Side-chain swaps in a nanobody modelled against a Sodalis ankyrin repeat protein

The starting design is a nanobody (VHH) that sets all three of its CDR loops against the helices and connecting loops of an ankyrin repeat domain-containing protein from Sodalis. All structures and binding outcomes here are computational predictions, not experimental measurements. Residues are numbered sequentially along each chain, with no antibody numbering scheme.

Target: MTIQILLNHNDIDINRGDQLGFTPLMRAAQGNHHAAIAELLTHPAIAINLRNISGMSALSLAVERGHTEAVQQLLSVAGVTIQQRDNAGRTPLTLAQHGRHPRIAALLERYAADAAVPR

Starting nanobody: DVQLVESGGGLVHPGGSLRLSCAASGRTIRRYGMGWFRQAPGKDREFVAAIRIFLGTTYYADSVQGRFTISRDNDKNSVYLQMNSLKPEDTAVYYCAAAKRYILRMTEEEFDYWGRGTQVTVSS

Here is the predicted structure of the unmutated complex.
Amino acid sequence: MTIQILLNHNDIDINRGDQLGFTPLMRAAQGNHHAAIAELLTHPAIAINLRNISGMSALSLAVERGHTEAVQQLLSVAGVTIQQRDNAGRTPLTLAQHGRHPRIAALLERYAADAAVPR
Amino acid sequence: DVQLVESGGGLVHPGGSLRLSCAASGRTIRRYGMGWFRQAPGKDREFVAAIRIFLGTTYYADSVQGRFTISRDNDKNSVYLQMNSLKPEDTAVYYCAAAKRYILRMTEEEFDYWGRGTQVTVSS
Repeated sequence: MTIQILLNHNDIDINRGDQLGFTPLMRAAQGNHHAAIAELLTHPAIAINLRNISGMSALSLAVERGHTEAVQQLLSVAGVTIQQRDNAGRTPLTLAQHGRHPRIAALLERYAADAAVPR
Repeated sequence: DVQLVESGGGLVHPGGSLRLSCAASGRTIRRYGMGWFRQAPGKDREFVAAIRIFLGTTYYADSVQGRFTISRDNDKNSVYLQMNSLKPEDTAVYYCAAAKRYILRMTEEEFDYWGRGTQVTVSS
């Protein structure tokens, strides 16, 4: 609901980060707000790979919090990056392993494996 | 970036079946939303079916629900539309489409790449 209201506001910059660099997509991903994530990801101007001041993307935040549904949504978009390290050197996969999120680790591994080049 | 080629269209009697194929090249489809649209003469192009390839989640227009099945074959970089119990109203040019963004509303505007179409005719 809250993200939908923001998206309907004329003046909203869909990618604007707060003082800590959190964009609306990052907040929705961190909070597992799957309807808000879906609405944001349809927007043509969405910048899915931005990083907050800790170097964490929306995907990193969803992974850290163990939000499997948010991760699935983010992995459904062409161009999402899964290899980027945050400021502590952690990738989404190492975040999933540290946080003991085996379903998310499996999703990330399947996504990486599905990168086979088409013929 | 993605090229789409449809095949499998043809003439069929009411109640019959056809299977459409959409072969993609240039890039793997696995991170895309893929769909089928159709356009009958004198009508707007309308949504038929879609699939989020990575997750496998499928969506159908009300008019084809229960009769049509969309599926994927990542090995052949292809999607299929199985069309059963065909009716004259299903007569149209069928188009394959691919979306880079998250598809939510199944509208033409959400899809970025389009095939040239294949004709399906359902007639006595």

In CDR1, Arg30 forms a salt bridge with target Asp114, while Arg31 lies against target Ala78, Tyr111 and Ala115 and hydrogen bonds to the first two. In CDR2, Phe54 rests on target Leu75, Arg110 and Tyr111, and Leu55 on Gln72. In CDR3, Lys100 makes a backbone hydrogen bond with target Ala78, and Arg101 bonds to the backbone of Thr42. Nanobody Tyr102 and Leu104 cover the helical surface around target Ala38, and Arg105 pairs with target Glu39. Each mutant is made from, and compared with, the best design so far, called the incumbent. All swaps are in the nanobody.

R101D is strongly disfavored by the calculation. Arg101 reaches the backbone of target Thr42 and lies against Pro44, whereas the mutant cannot be placed on the target with confidence. Aspartate is much shorter, opposite in charge and unable to donate a hydrogen bond to a backbone carbonyl, so it probably cannot take over either role.

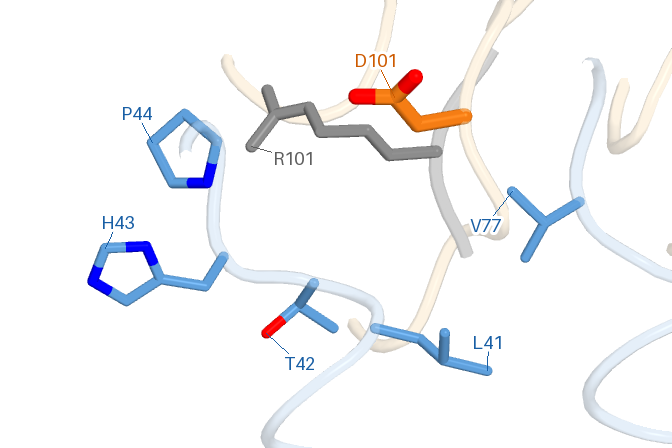
R101D, overlaid on the earlier pose near target Thr42, His43 and Pro44, with the old side chain in gray, the new one in orange and target residues in blue. Throughout, dashed lines are the polar contacts of just the one model drawn; the description keeps to bonds found in a majority of the models.

R27K/K100G ranks higher and becomes the incumbent. Position 27 in CDR1 has no persistent contact with the target as either arginine or lysine. Position 100 keeps its hydrogen bond to target Ala78, which runs between backbones and needs no side chain. These contacts do not explain the gain. Glycine may let CDR3 settle more easily, but neither swap can be credited alone. Both are carried forward.

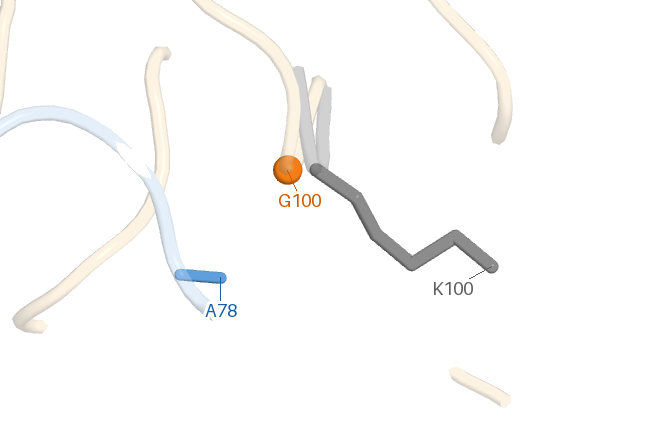
K100G beside target Ala78.

With T28V/L104V, the modelled interface deteriorates sharply. Thr28 in CDR1 only grazes target Arg119, while Leu104 in CDR3 sits against Ala38, Glu39 and Thr42. No reliable pose emerges for the mutant. Valine is still hydrophobic but is shorter than leucine and may fall short of that helix, although a contribution from T28V cannot be excluded.

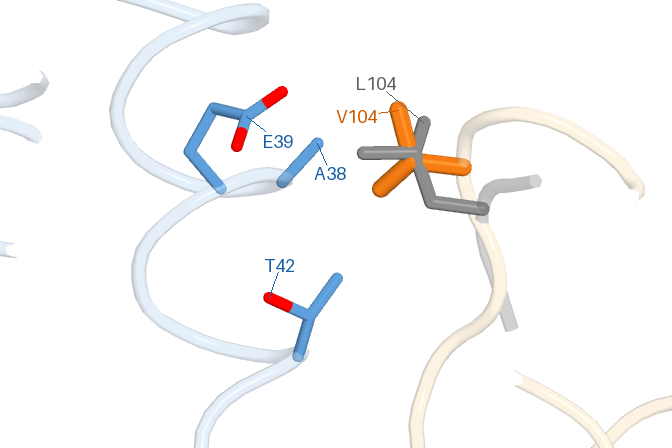
L104V with target Ala38, Glu39 and Thr42.

Y32D/L104H is much less likely to bind, by the model. Tyr32 in CDR1 rests on target Ala78, but aspartate merely brushes Ser76 and Ala78. His104 retains only Ala38 of the patch that leucine covers. Elsewhere, nanobody Arg31 loses a hydrogen bond to target Tyr111 and its contact with Ala115, and Gly100 loses its bond to Ala78. New hydrogen bonds from Arg30 to target Tyr111 and from Tyr102 to target Gln73 do not make up the difference. Both swaps put more polar groups on largely nonpolar spots, a plausible shared cause.

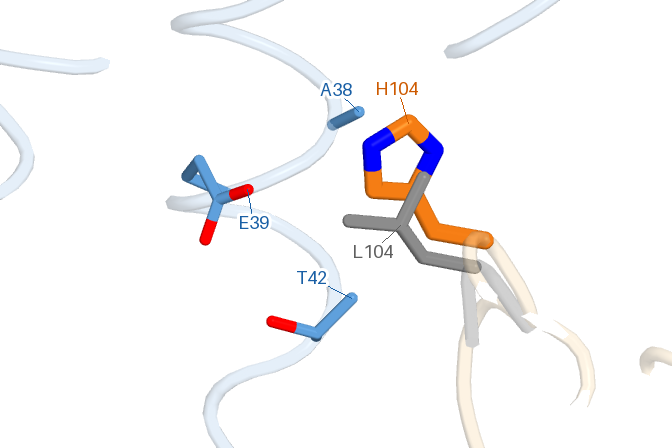
L104H next to target Ala38, Glu39 and Thr42.

R30S/R31M ranks far lower, and the model finds no dependable placement for it. In the incumbent, Arg30 lies along target Asp114 and Val117, and Arg31 touches Ala78, Tyr111 and Ala115 while hydrogen bonding to Tyr111. Serine lacks the reach of arginine, and methionine lacks its hydrogen bond donors. The pair also removes the positive charge near Asp114. Which of these losses matters most is unresolved.

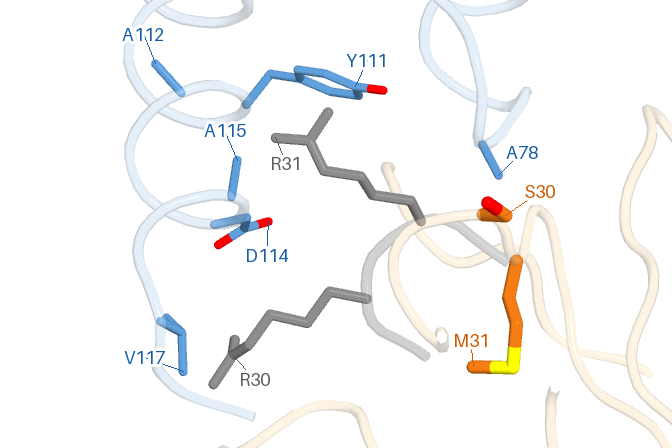
R30S/R31M, overlaid on the earlier pose near target Ala78, Tyr111, Asp114, Ala115 and Val117.

The calculation heavily disfavors R31H/L104P. The swaps affect both Arg31, against target Tyr111, and Leu104, against the Ala38 helix, and the resulting pose is too uncertain to read. Histidine puts a short, rigid ring in place of a long, flexible chain. Proline restricts the backbone and could distort CDR3. Either could account for the drop.

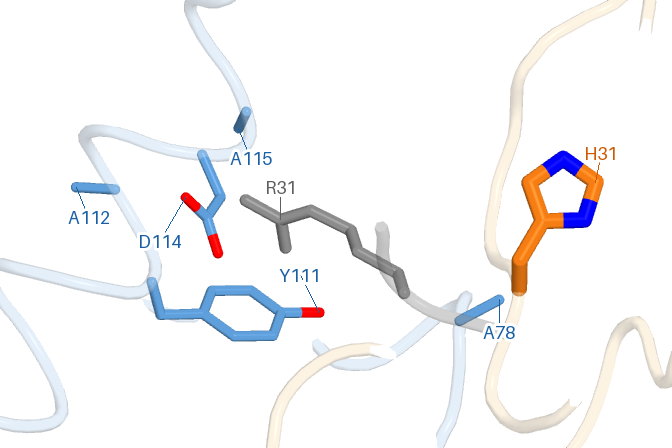
R31H, overlaid on the earlier pose near target Ala78, Tyr111 and Ala115.

F54L/R101G also ranks well below the incumbent, without a trustworthy pose. The Phe54 ring spans target Leu75, Arg110, Tyr111 and Asp114, and its backbone hydrogen bonds to Arg110. Leucine offers a smaller, nonaromatic surface to that broad site. Glycine at 101 removes the side chain that meets target Thr42 and Pro44. The result agrees with R101D in suggesting a need for arginine there, so it says little about F54L by itself.

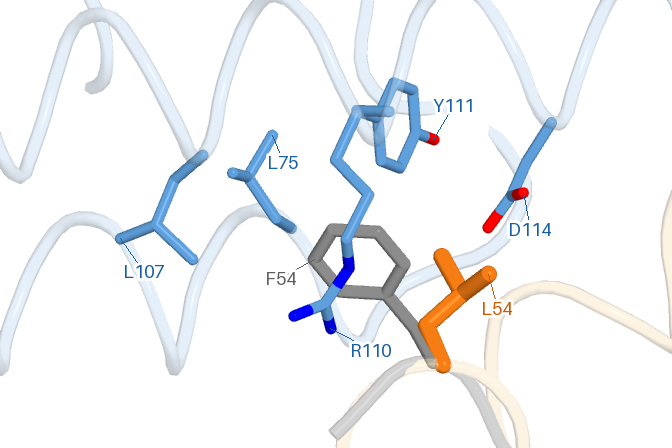
F54L, overlaid on the earlier pose near target Leu75, Leu107, Arg110 and Tyr111.

R31Y makes binding much less likely in the model. Tyrosine still lies against target Tyr111 and Ala115 and finds a hydrogen bond to the Ala115 backbone. It gives up the contact with Ala78 and the hydrogen bonding to Tyr111, however, and nanobody Arg101 loses touch with target Pro44. Because this is a single swap, the penalty belongs to position 31. A bulky ring there appears to disturb the fit as far away as CDR3.

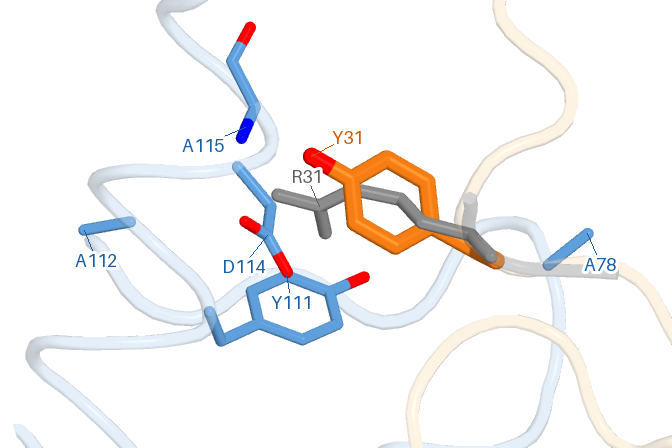
R31Y among target Ala78, Tyr111, Asp114 and Ala115.

Y102F is strongly disfavored, and no confident complex is predicted. Tyr102 sits among target Ala38, Leu41, Gln73, Ser76 and Val77, with a backbone hydrogen bond to Leu41. Phenylalanine keeps the ring and the backbone and lacks only the hydroxyl. That group may suit the polar rim formed by Gln73 and Ser76, but it makes no steady hydrogen bond in the incumbent, so the contacts leave the size of the loss unexplained.

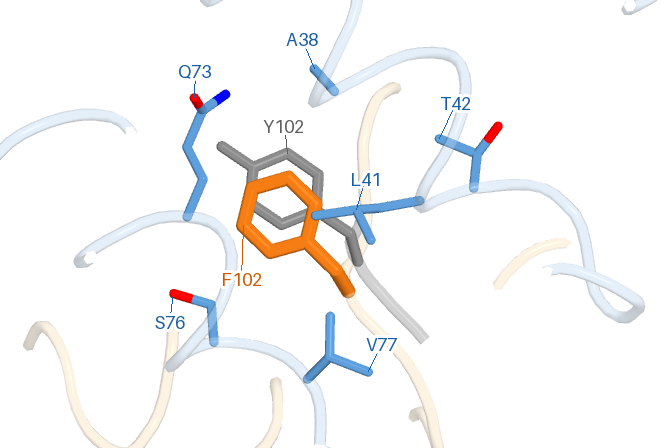
Y102F, overlaid on the earlier pose near target Ala38, Leu41, Gln73, Ser76 and Val77.

The modelled interface deteriorates greatly with Y32K. Lysine makes no lasting contact where Tyr32 rests on target Ala78. CDR3 also loses backbone hydrogen bonds, from Gly100 to target Ala78 and from Tyr102 to target Leu41. The Gly100 bond likewise disappears in the mutant carrying Y32D. The Tyr32 ring may therefore help to position CDR3, a role that charged residues of either sign seem to fill poorly.

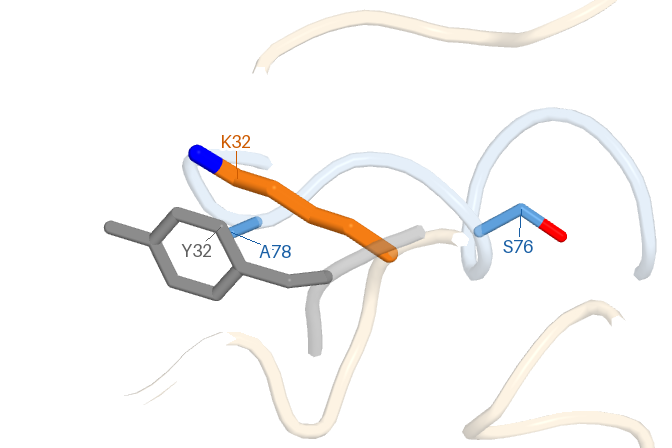
Y32K near target Ser76 and Ala78.

K27W/R105Y ranks lower, by a clear but more moderate margin. Trp27 gains a contact with target Arg119, which lysine does not engage. Tyr105 touches and hydrogen bonds to target Glu39, replacing the salt bridge made by Arg105. A neutral partner probably serves this carboxylate less well than a positive one, although the two swaps are not separated.

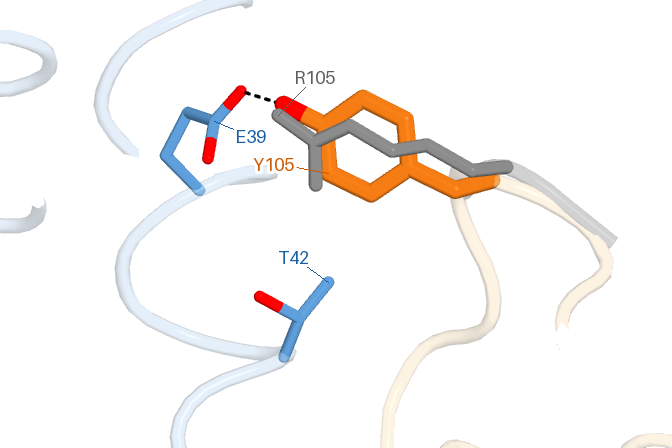
R105Y with target Glu39 and Thr42.

G100K/L104K is far less likely to bind, according to the model. The restored Lys100 keeps the backbone bond to target Ala78. Lys104 still touches target Ala38 and Thr42 and adds a salt bridge with Glu39, but nanobody Tyr102 loses its backbone bond to target Leu41. A new charge pair thus does not guarantee a better predicted interface, perhaps because it comes with a shift in the loop.

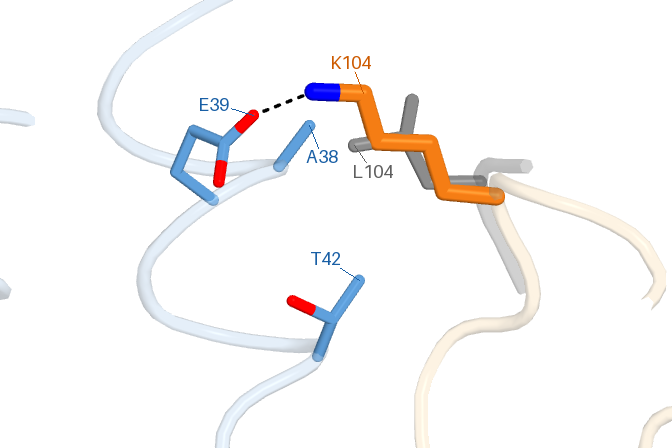
L104K against target Ala38, Glu39 and Thr42.

Y102H/L104H falls far down the ranking, and its position on the target is uncertain. Tyr102 and Leu104 together cover the surface running from target Ala38 and Thr42 across to Ser76 and Val77. Histidine is smaller than tyrosine and more polar than leucine, so the pair probably covers this patch poorly.

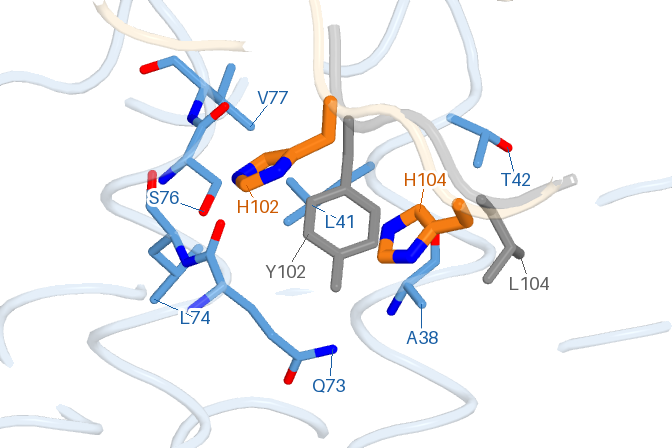
Y102H/L104H, overlaid on the earlier pose near target Ala38, Leu41, Thr42, Gln73 and Ser76.

R31F/G100D is heavily disfavored by the calculation and yields no convincing pose. The phenylalanine side chain cannot reproduce the hydrogen bonding of Arg31 to target Tyr111, and it brings a ring like the one disfavored in R31Y. Aspartate adds a charged side chain where the Gly100 backbone meets target Ala78. The ring could be enough to cause the loss, leaving the effect of G100D unknown.

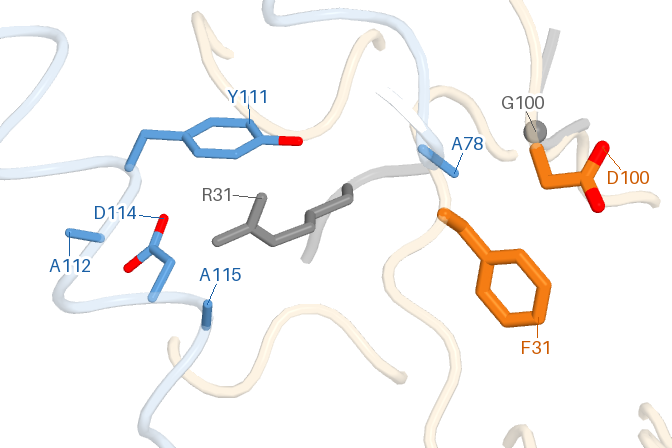
R31F/G100D, overlaid on the earlier pose near target Ala78, Tyr111 and Ala115.

L104K on its own ranks far lower. The contacts of Leu104 with target Ala38, Glu39 and Thr42 give way to a complex that the model cannot settle on. This swap is therefore sufficient for a large loss without G100K. Together with the valine, histidine and proline mutants, each of which carries another swap, it suggests that the site prefers both the length and the nonpolar character of leucine.

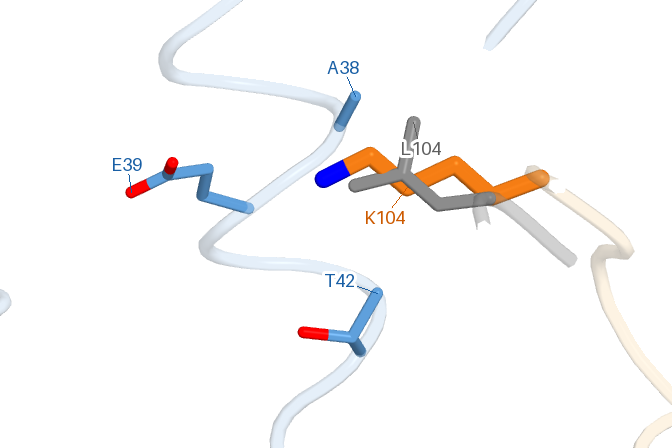
L104K beside target Ala38, Glu39 and Thr42.

With F54H/L55T, the modelled interface deteriorates severely and the pose becomes unreliable. Phe54 covers target Leu75, Arg110 and Tyr111, and Leu55 leans on Gln72. Both replacements are smaller and more polar, which likely weakens the hydrophobic contact that CDR2 makes with these helices. Their separate shares are unknown.

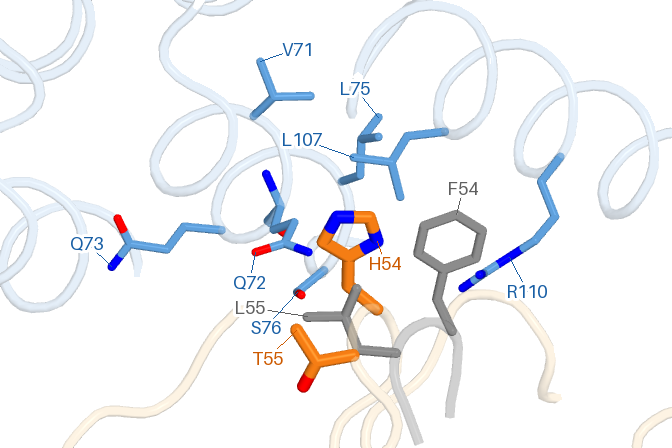
F54H/L55T, overlaid on the earlier pose near target Gln72, Leu75, Leu107 and Arg110.

R31G is favored by the calculation and becomes the incumbent. The contacts of Arg31 with target Ala78, Tyr111 and Ala115 disappear, and the glycine backbone hydrogen bonds to the backbone of target Val77 instead. Neighboring Arg30 now lies against target Tyr111 and Ala115 and bonds to the Tyr111 backbone, taking over much of the role of Arg31. Removing the side chain apparently lets CDR1 approach closely and makes room for Arg30. Methionine, histidine, tyrosine and phenylalanine would all keep that space occupied while lacking the polar tip of arginine.

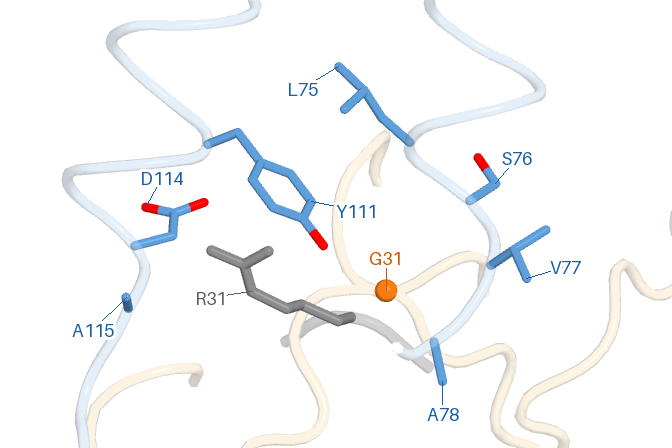
R31G near target Ser76, Val77, Ala78, Tyr111 and Ala115.

The best design overall is R27K/R31G/K100G. It ranks far higher than the starting nanobody, and its interface is predicted with confidence.

Final nanobody: DVQLVESGGGLVHPGGSLRLSCAASGKTIRGYGMGWFRQAPGKDREFVAAIRIFLGTTYYADSVQGRFTISRDNDKNSVYLQMNSLKPEDTAVYYCAAAGRYILRMTEEEFDYWGRGTQVTVSS

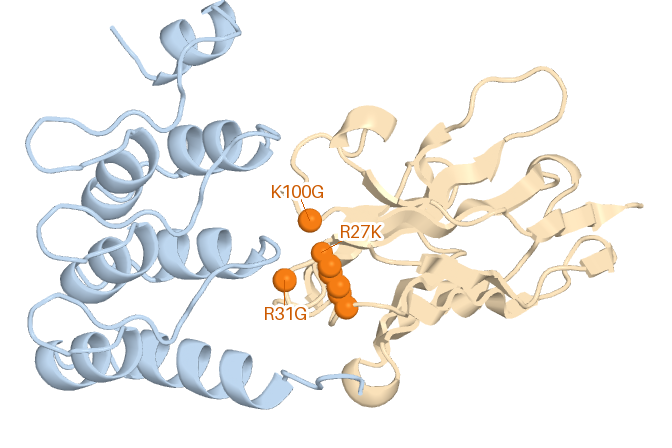
The whole final complex, with the target in pale blue, the nanobody in pale orange and the side chains that differ from the start as orange spheres.

On this target, the predictions favor a binder that meets the Val77–Ala78 loop with its backbone. Glycine at nanobody position 31 is supported directly, and glycine at 100 as part of a pair. Tyr32 rests on the same loop. Around it, the favored design has large aromatic or aliphatic side chains on the helices: Tyr102, hydroxyl included, between target Leu41 and Ser76; Leu104 on Ala38 and Thr42; Phe54 on Leu75, Leu107, Arg110 and Tyr111; and Leu55 on Gln72. Arginines supply the polar contacts, with Arg30 at target Tyr111 and Asp114, Arg101 at the Thr42 backbone and Arg105 at Glu39. The evidence for positions 30, 54, 55 and 105 comes only from paired swaps and modelled contacts.

The predictions argue against a ring at position 31, a charge at 32 or 104, an acidic residue at 101 and even the conservative change to phenylalanine at 102. Less directly, they disfavor smaller or more polar residues in place of Phe54, Leu55 and Leu104.